User: The target is a DUF2171 domain-containing protein from Sphingomonadales: MADKHWEKVSGEDDDWDHAIAARLEGATVLVGLTHREAAGERREQFFGTVMEVDPAEGITLRLEGRRRGEIVRLPPQLDAFEPAGPGIYELKDADDRVIDPDFTASWTLSRPN

The starting design is a 75-residue minibinder: SLSKEEKKQLYKINKFVRKRIKESGDPSDPDFQKELVKEIREFMKENGIDSEELFLRAMYYLAFMIGMPIPKEFQ

A model of the two together, with the target as the first chain:
């Protein structure tokens, strides 16, 4: 994770938006990652509660569901976070589900050259 | 922000999407996915829902349900 290039799927590279940062604190976020590997793409999905939002350190997420207790840090790219549509999200590759998350965010990860 | 009515409409659309994915033998099949997008448009029309914003939000739901990236044309 730390040695990979994170390319957000949506949004623009804009200045830090304090209003979005405030909305993220305590929110439930559903994350989708696509790992570009030599053999192909591997998909990863997880969800959790935002514990910290920091312009230097990024967004700290405490995972829930089957990965409860794990800590993941996401890049401080606030415009990658979009309000989630309502419904039951069944996370096929994670064998997990989340109901009505607050936000979604997606990144494509690749090895640095 | 969606109105209360728009949230109810989107829930109905996403419930339809979830049902169709569960009925599929292979939801990762590109032909199934293309057909499902057409079915979502038809479902919205049949239910009197004429909103590009709701269609876009349904596409984001679909992308997460089948584990694919959200296409940039749907931002």
């Amino acid at each position: 994770m730390a040695d990979k290039h994170w390319e957000k799927v949506s949004g623009e590279d804009d200045d830090w938006d304090h209003a979005i940062a405030a909305r993220l604190e305590g929110a439930t976020v559903l994350v989708g990652l696509t790992h570009r590997e030599a053999a192909g793409e591997r998909r990863e999905q997880f969800f959790g509660t935002v514990m910290e939002v920091d312009p230097a350190e990024g967004i700290t997420l405490r995972l829930e569901g089957r990965r409860r207790g794990e800590i993941v840090r996401l890049p401080p790219q606030l415009d990658a976070f979009e309000p989630a549509g309502p419904g039951i999200y069944e996370l096929k590759d994670a064998d997990d589900r989340v109901i009505d998350p607050d936000f979604t965010a997606s990144w494509t990860l690749s090895r640095p050259n | 922000s969606l109105s209360k009515e728009e949230k109810k409409q989107l829930y109905k659309i996403n419930k339809f999407v979830r049902k169709r994915i569960k009925e599929s033998g292979d939801p990762s099949d590109p032909d199934f996915q293309k057909e499902l997008v057409k079915e979502i448009r038809e479902f919205m029309k049949e239910n009197g829902i004429d909103s590009e914003e709701l269609f876009l939000r349904a596409m984001y739901y679909l992308a997460f349900m089948i584990g694919m990236p959200i296409p940039k044309e749907f931002q």

Where do they meet?

Advisor: On the binder's first helix, L10, Y11 and N14 meet the target's loop around P86, while R18 touches target I88 and forms a salt bridge with E90. On the third helix, Y61 and M65 lie against the target strand spanning I88 to E90, and F64 covers target L30, V31, G32, Y89 and T104. All structures and outcomes here come from computation, so a positive or negative effect reflects a prediction about the interface, with no affinity measured.

User: Call the best design so far the incumbent. What does L to H at position 56 of the binder do?

Advisor: The predicted effect is negative. L56, on the third helix, has no consistent target contact, and the histidine design cannot be placed reliably. The contacts offer no explanation, and the start remains the incumbent.

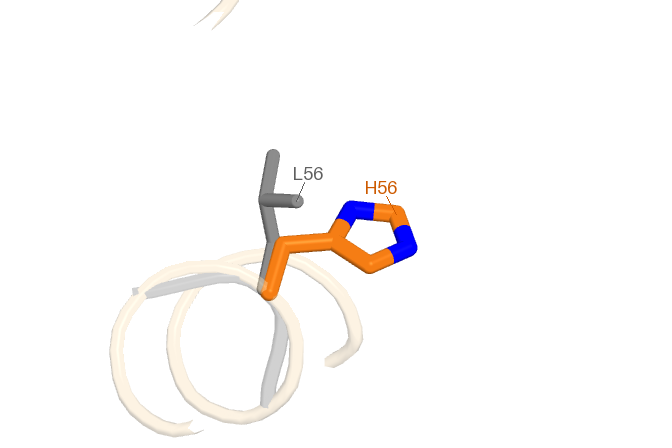
L to H at position 56, overlaid on the earlier pose with no target residue nearby; close-ups show old side chains gray, new ones orange and target residues blue. Each close-up shows one of several predicted models, with close polar atoms joined by dashes; the description keeps to bonds found in a majority of the models.

User: What about R to A at position 18, M to F at 65 and I to V at 70?

Advisor: Together they have a negative predicted effect and leave the docking uncertain. Alanine cannot keep R18's salt bridge, and a rigid ring may fit target Y89 and E90 less well than flexible M65. Loop residue I70 has no regular contact. No single change can be blamed.

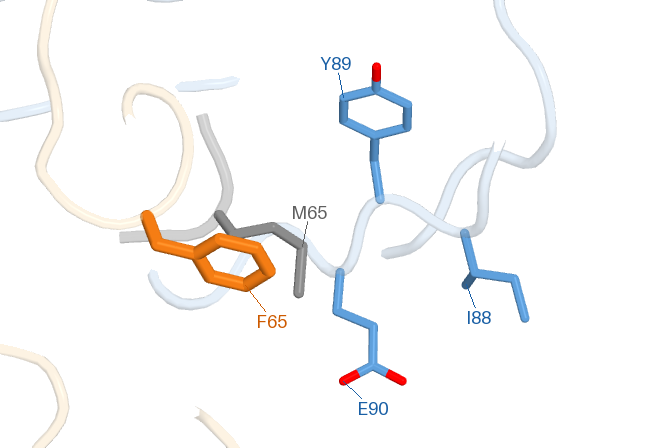
M to F at position 65, overlaid on the earlier pose beside target I88, Y89 and E90.

User: And I to G at position 66?

Advisor: The predicted effect is strongly positive, making this the incumbent. Neither residue holds a target contact. Elsewhere, binder D26 gains a salt bridge with target K92, R57 hydrogen-bonds to the P83 backbone, and M68 reaches G32, while G67 loses its backbone bond to R43. Glycine may let the end of the third helix turn more easily.

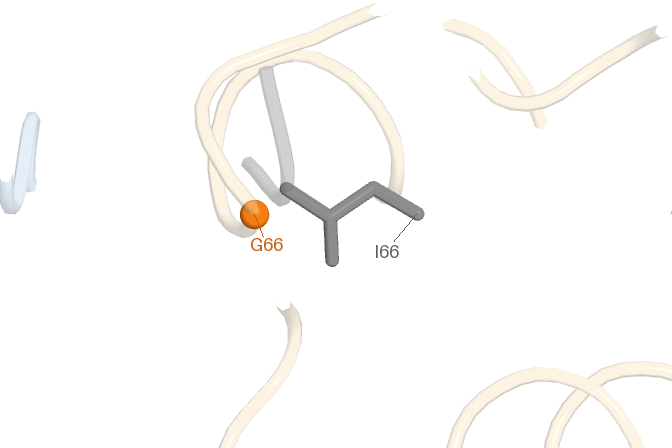
I to G at position 66, with no target residue close enough to draw.

User: How do D to L at position 26 and M to K at 68 fare?

Advisor: Their predicted effect is strongly negative, with no dependable pose. Leucine gives up the salt bridge to target K92, and lysine brings positive charge to where M68 rests against target G32, L33, R43 and Q45. Either loop change could be responsible.

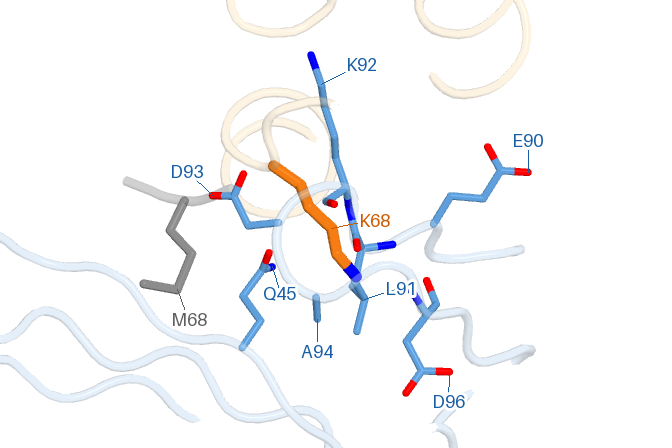
M to K at position 68, overlaid on the earlier pose near target Q45 and the stretch around K92 and D93.

User: What does M to I at position 68 do?

Advisor: Here the predicted effect is positive, and isoleucine joins the incumbent. It only grazes target T34 and R43, where methionine makes broader contact. Binder L10 also loses target G85, F64 loses G32, and R57 loses its bond to P83. The contacts do not explain the gain, though a shorter, branched side chain may suit the loop.

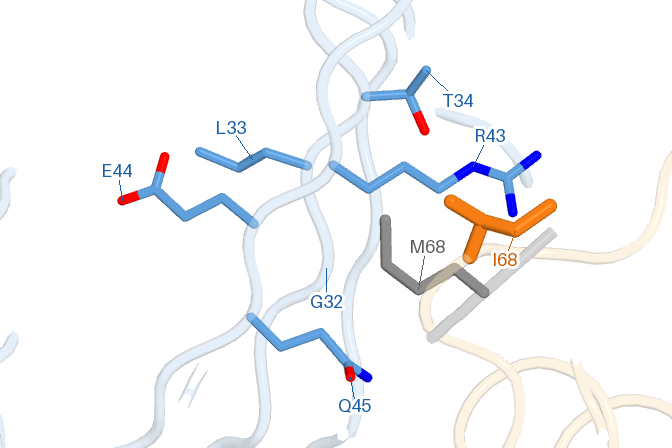
M to I at position 68, with target G32 to T34 and R43 to Q45.

User: How about P to V at position 27, L to H at 56 and R to L at 57?

Advisor: The predicted effect is strongly negative, and the binder's placement becomes unreliable. Of the original residues, only R57 reaches the target, brushing P83. Losing the loop proline might disturb the binder's shape, but the changes are not separated here.

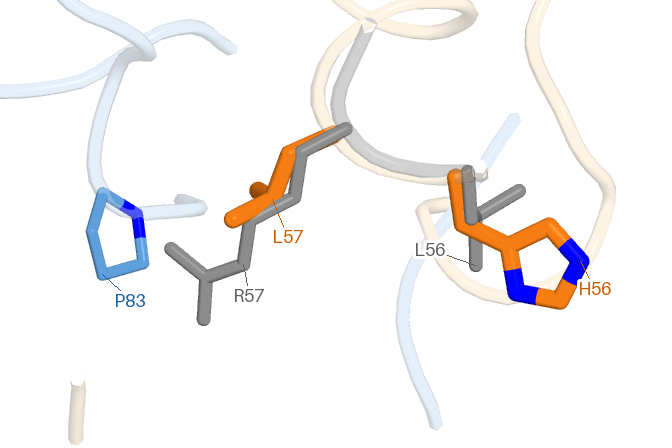
R to L at position 57 and L to H at 56, overlaid on the earlier pose near target P83.

User: And R to V at position 18 with Y to L at 61?

Advisor: This pair has a strongly negative predicted effect and no trustworthy pose. Valine cannot pair with target E90. Leucine lacks the hydroxyl for Y61's hydrogen bond to the target I88 backbone, as well as the ring that meets Y89. Both losses could matter.

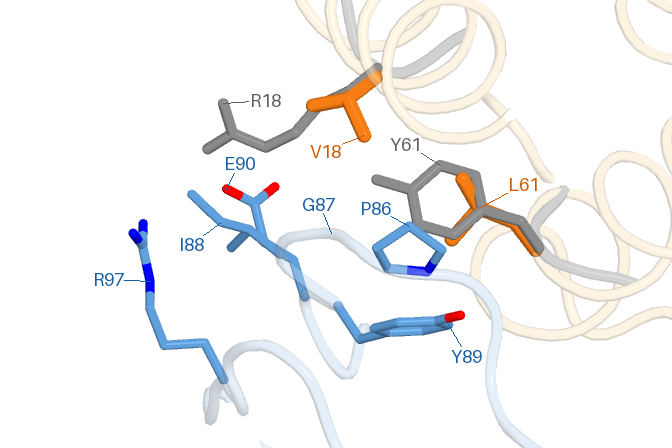
Y to L at position 61 and R to V at 18, overlaid on the earlier pose near target P86 to E90 and R97.

User: What happens with Y to N at position 60, I to E at 68 and P to Q at 69?

Advisor: The predicted effect is strongly negative, with the docking unresolved. Y60 leans against target S10, I68 skims T34 and R43, and P69 skims T34. All three replacements are more polar, which may cost packing, but their shares are unknown.

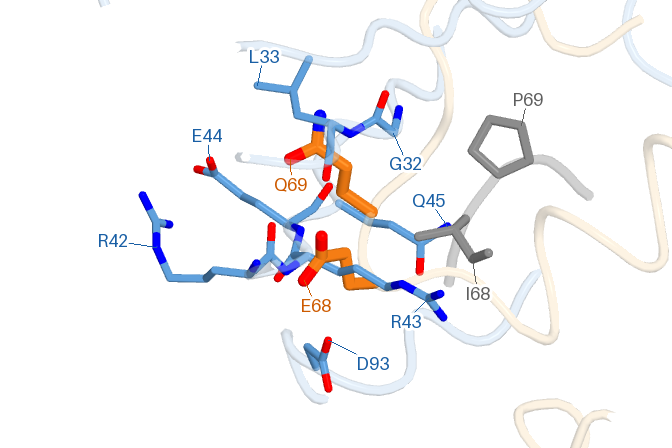
P to Q at position 69 and I to E at 68, overlaid on the earlier pose near target G32, L33 and R42 to Q45.

User: What about P to V at position 27 alone?

Advisor: By itself it has a strongly negative predicted effect, and no convincing pose emerges. P27 has no lasting target contact, so its role is probably structural: proline restricts the backbone of the loop carrying binder D26.

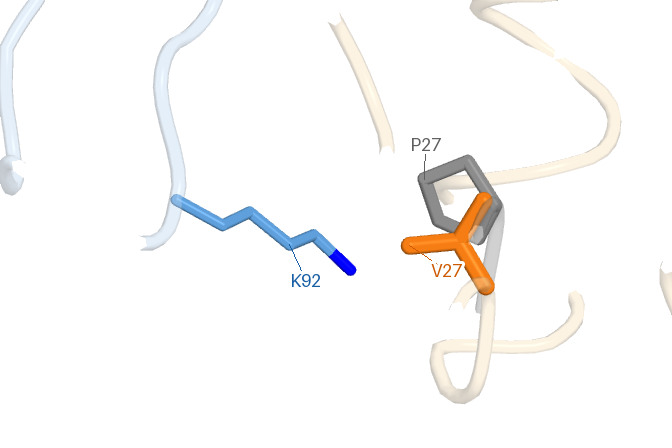
P to V at position 27, near target K92.

User: And K to F at position 7, F to L at 64 and P to W at 69?

Advisor: For these the predicted effect is strongly negative, and the pose is in doubt. Binder K7 and P69 only brush target P86 and T34, whereas F64 covers L30, Y89 and T104, with a backbone bond to Q45. Leucine may underfill that patch, though either new aromatic could also interfere.

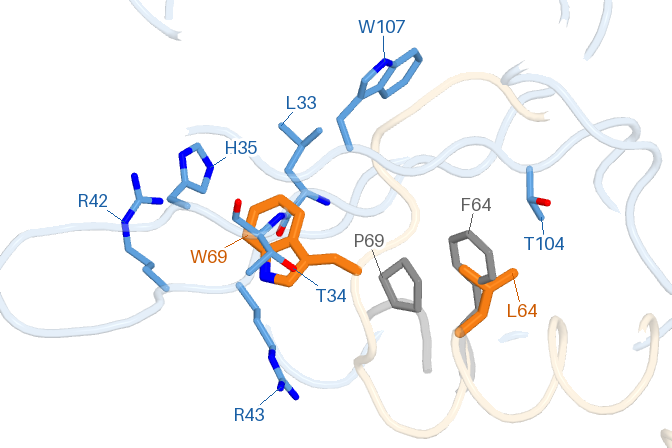
F to L at position 64 and P to W at 69, overlaid on the earlier pose near target L33 to H35, R43, T104 and W107.

User: How does R to M at position 18 fare?

Advisor: Its predicted effect is strongly negative, leaving no reliable placement. Methionine could still touch target I88 and would avoid repulsion from R97, but cannot form the salt bridge with E90. That suggests the charge matters, consistent with the earlier designs carrying alanine or valine here.

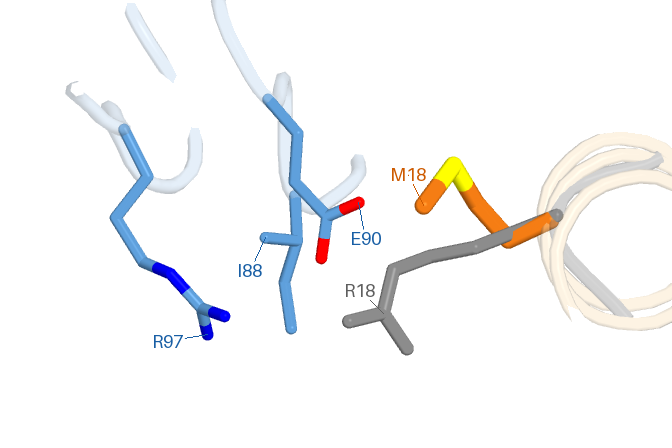
R to M at position 18, overlaid on the earlier pose with target I88, E90 and R97.

User: What about S to A at position 28?

Advisor: The predicted effect is strongly negative, with uncertain docking. S28 makes only glancing contact with target R43 and K92, which hardly explains so large a loss. Its hydroxyl may help organize the binder's loop.

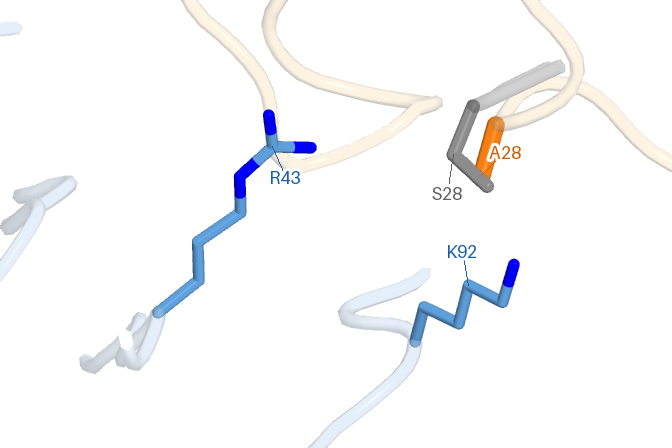
S to A at position 28, overlaid on the earlier pose near target R43 and K92.

User: And P to V at position 27 with R to L at 57?

Advisor: This combination has a strongly negative predicted effect. The binder adopts a different pose, where neither new residue holds a contact and R57's light touch on target P83 is gone. The valine is the likelier cause, since it is damaging alone.

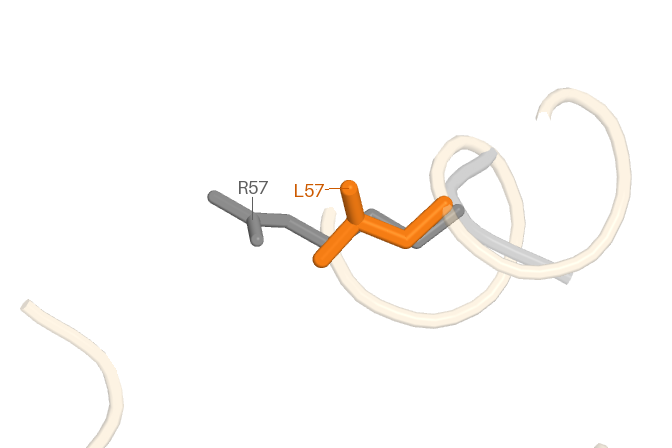
R to L at position 57, with the old binder overlaid on the new pose and no target residue nearby.

User: What do L to H at position 56 and Y to M at 60 do?

Advisor: The predicted effect is positive, and both enter the incumbent. Unlike leucine, H56 hydrogen-bonds to target S10. M60 keeps the tyrosine's contact with that serine, and R57 regains its bond to the P83 backbone. Since the histidine alone is unfavorable in the starting design, it may depend on a slimmer neighbor or on the other accumulated changes.

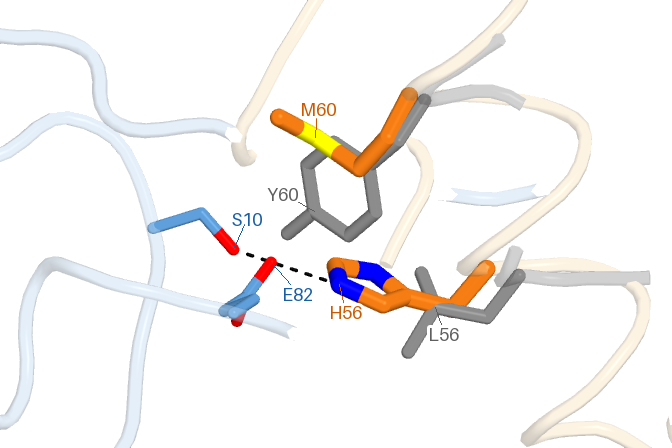
Y to M at position 60 and L to H at 56, with target S10 and E82.

User: How about N to F at position 14?

Advisor: That has a strongly negative predicted effect, and the binder finds no dependable position. N14 hydrogen-bonds to the backbone of target P86. Phenylalanine cannot do so with its side chain, and may also crowd the target's loop.

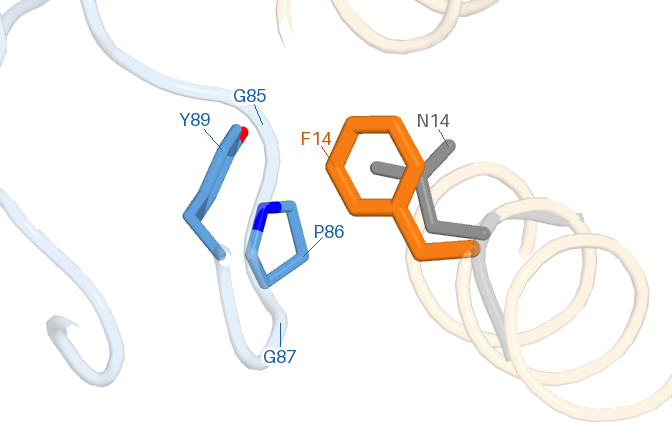
N to F at position 14, overlaid on the earlier pose with target G85, P86, G87 and Y89.

User: And E to K at position 53, R to L at 57 and M to V at 59?

Advisor: The predicted effect is positive, so all three carry forward. Positions 53 and 59 have no regular target contact before or after. L57 trades arginine's hydrogen bond for light contact with target E82 and P83, while binder L2 and L10 gain contacts with P83 and G85. The binder may sit more snugly against this loop, but no one change earns the credit.

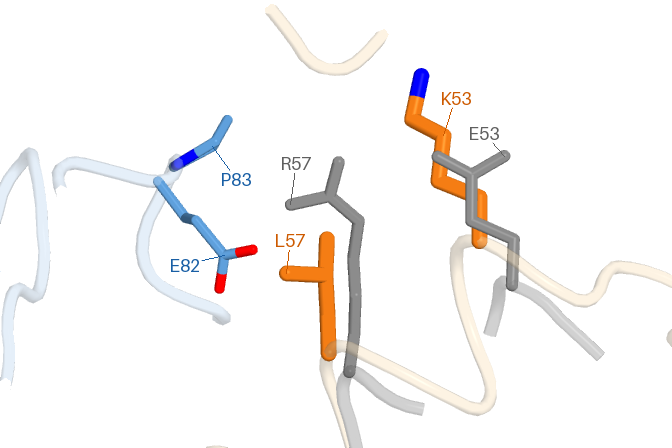
R to L at position 57 and E to K at 53, with target E82 and P83.

User: What about S to Q at position 28 and P to F at 71?

Advisor: Their predicted effect is strongly negative. Q28 gains a hydrogen bond to target D93, but F71 loses proline's contact with target V9. Binder H56 and M60 also let go of S10, and I68 of S106. These losses seem to outweigh the new bond, whichever change causes them.

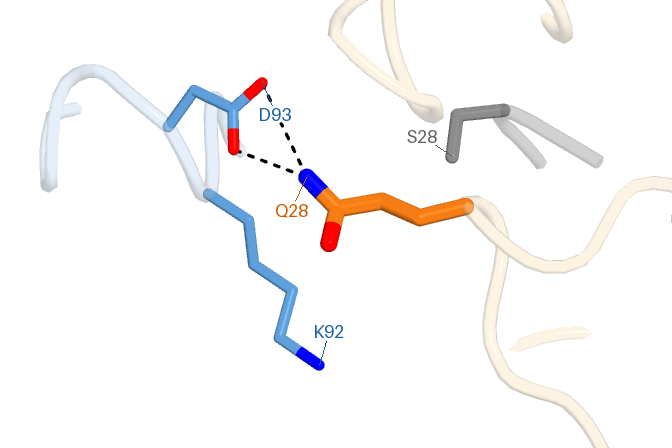
S to Q at position 28, with target K92 and D93.

User: And G to E at position 67?

Advisor: The predicted effect is strongly negative. Glycine lightly touches target R43 and Q45, while glutamate lands near the like charge of D93. Repulsion is a plausible cause, as is lost flexibility in the binder's turn.

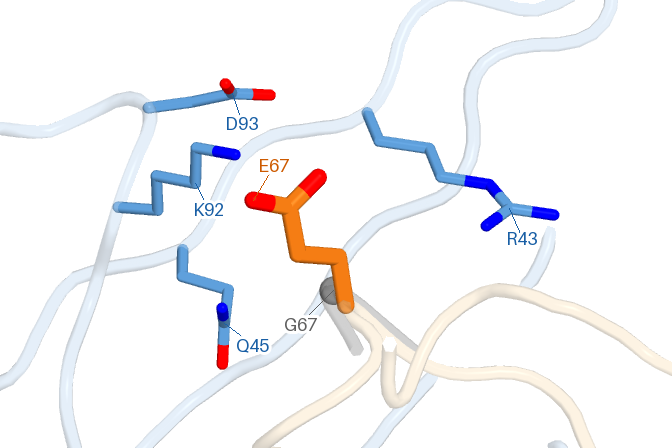
G to E at position 67, with target R43, Q45, K92 and D93.

User: What happens with L to R at position 57 and I to M at 68?

Advisor: These reversions have a strongly negative predicted effect. R57 brushes target E82 and P83 much as leucine does. M68 returns to target G32, L33, R43 and Q45, whereas I68 rests on S106. The pose shifts, and binder H56 loses a hydrogen bond to target E82. This fits the earlier preference for isoleucine, though arginine may contribute.

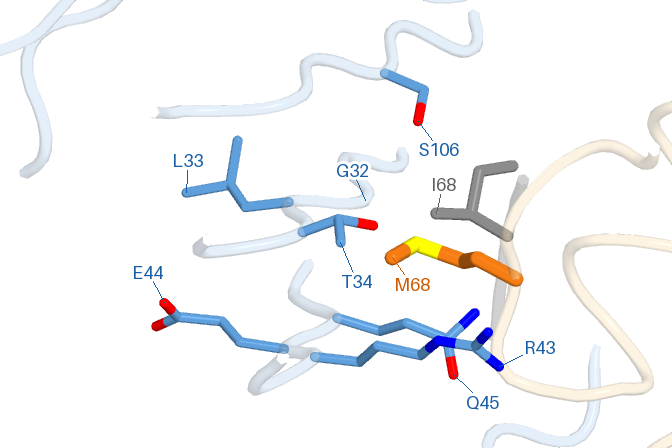
I to M at position 68, with target G32 to T34, R43 to Q45 and S106.

User: Which design is best overall?

Advisor: The incumbent, with K53, H56, L57, V59, M60, G66 and I68. Its predicted interface is confident and far better than the start's.

Its sequence is: SLSKEEKKQLYKINKFVRKRIKESGDPSDPDFQKELVKEIREFMKENGIDSEKLFHLAVMYLAFMGGIPIPKEFQ

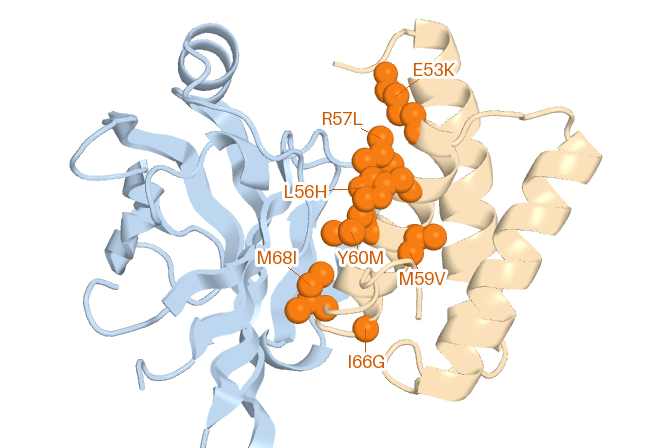
The whole final complex, with the target pale blue, the binder pale orange and side chains that differ from the start as orange spheres.

User: What does this target want from a binder?

Advisor: The predictions favor a small hydrogen-bond donor, N14, at the target's P86 backbone and a positive charge, R18, opposite E90. They retain Y61 bonded to the I88 backbone, with F64 and M65 supplying nonpolar bulk around Y89, though those three are only changed in combination. At the edges, the favored design has H56 bonded to target S10 and E82, M60 against S10, P71 against V9, and nonpolar L2 and L10 along P83 to P86.

Backbone shape appears to matter too, with G66, G67, P27 and S28 preferred despite little direct contact, and isoleucine preferred over methionine at 68. The predictions argue against removing the charge at 18, putting a bulky ring at 14, or placing an acidic side chain at 67, near target D93.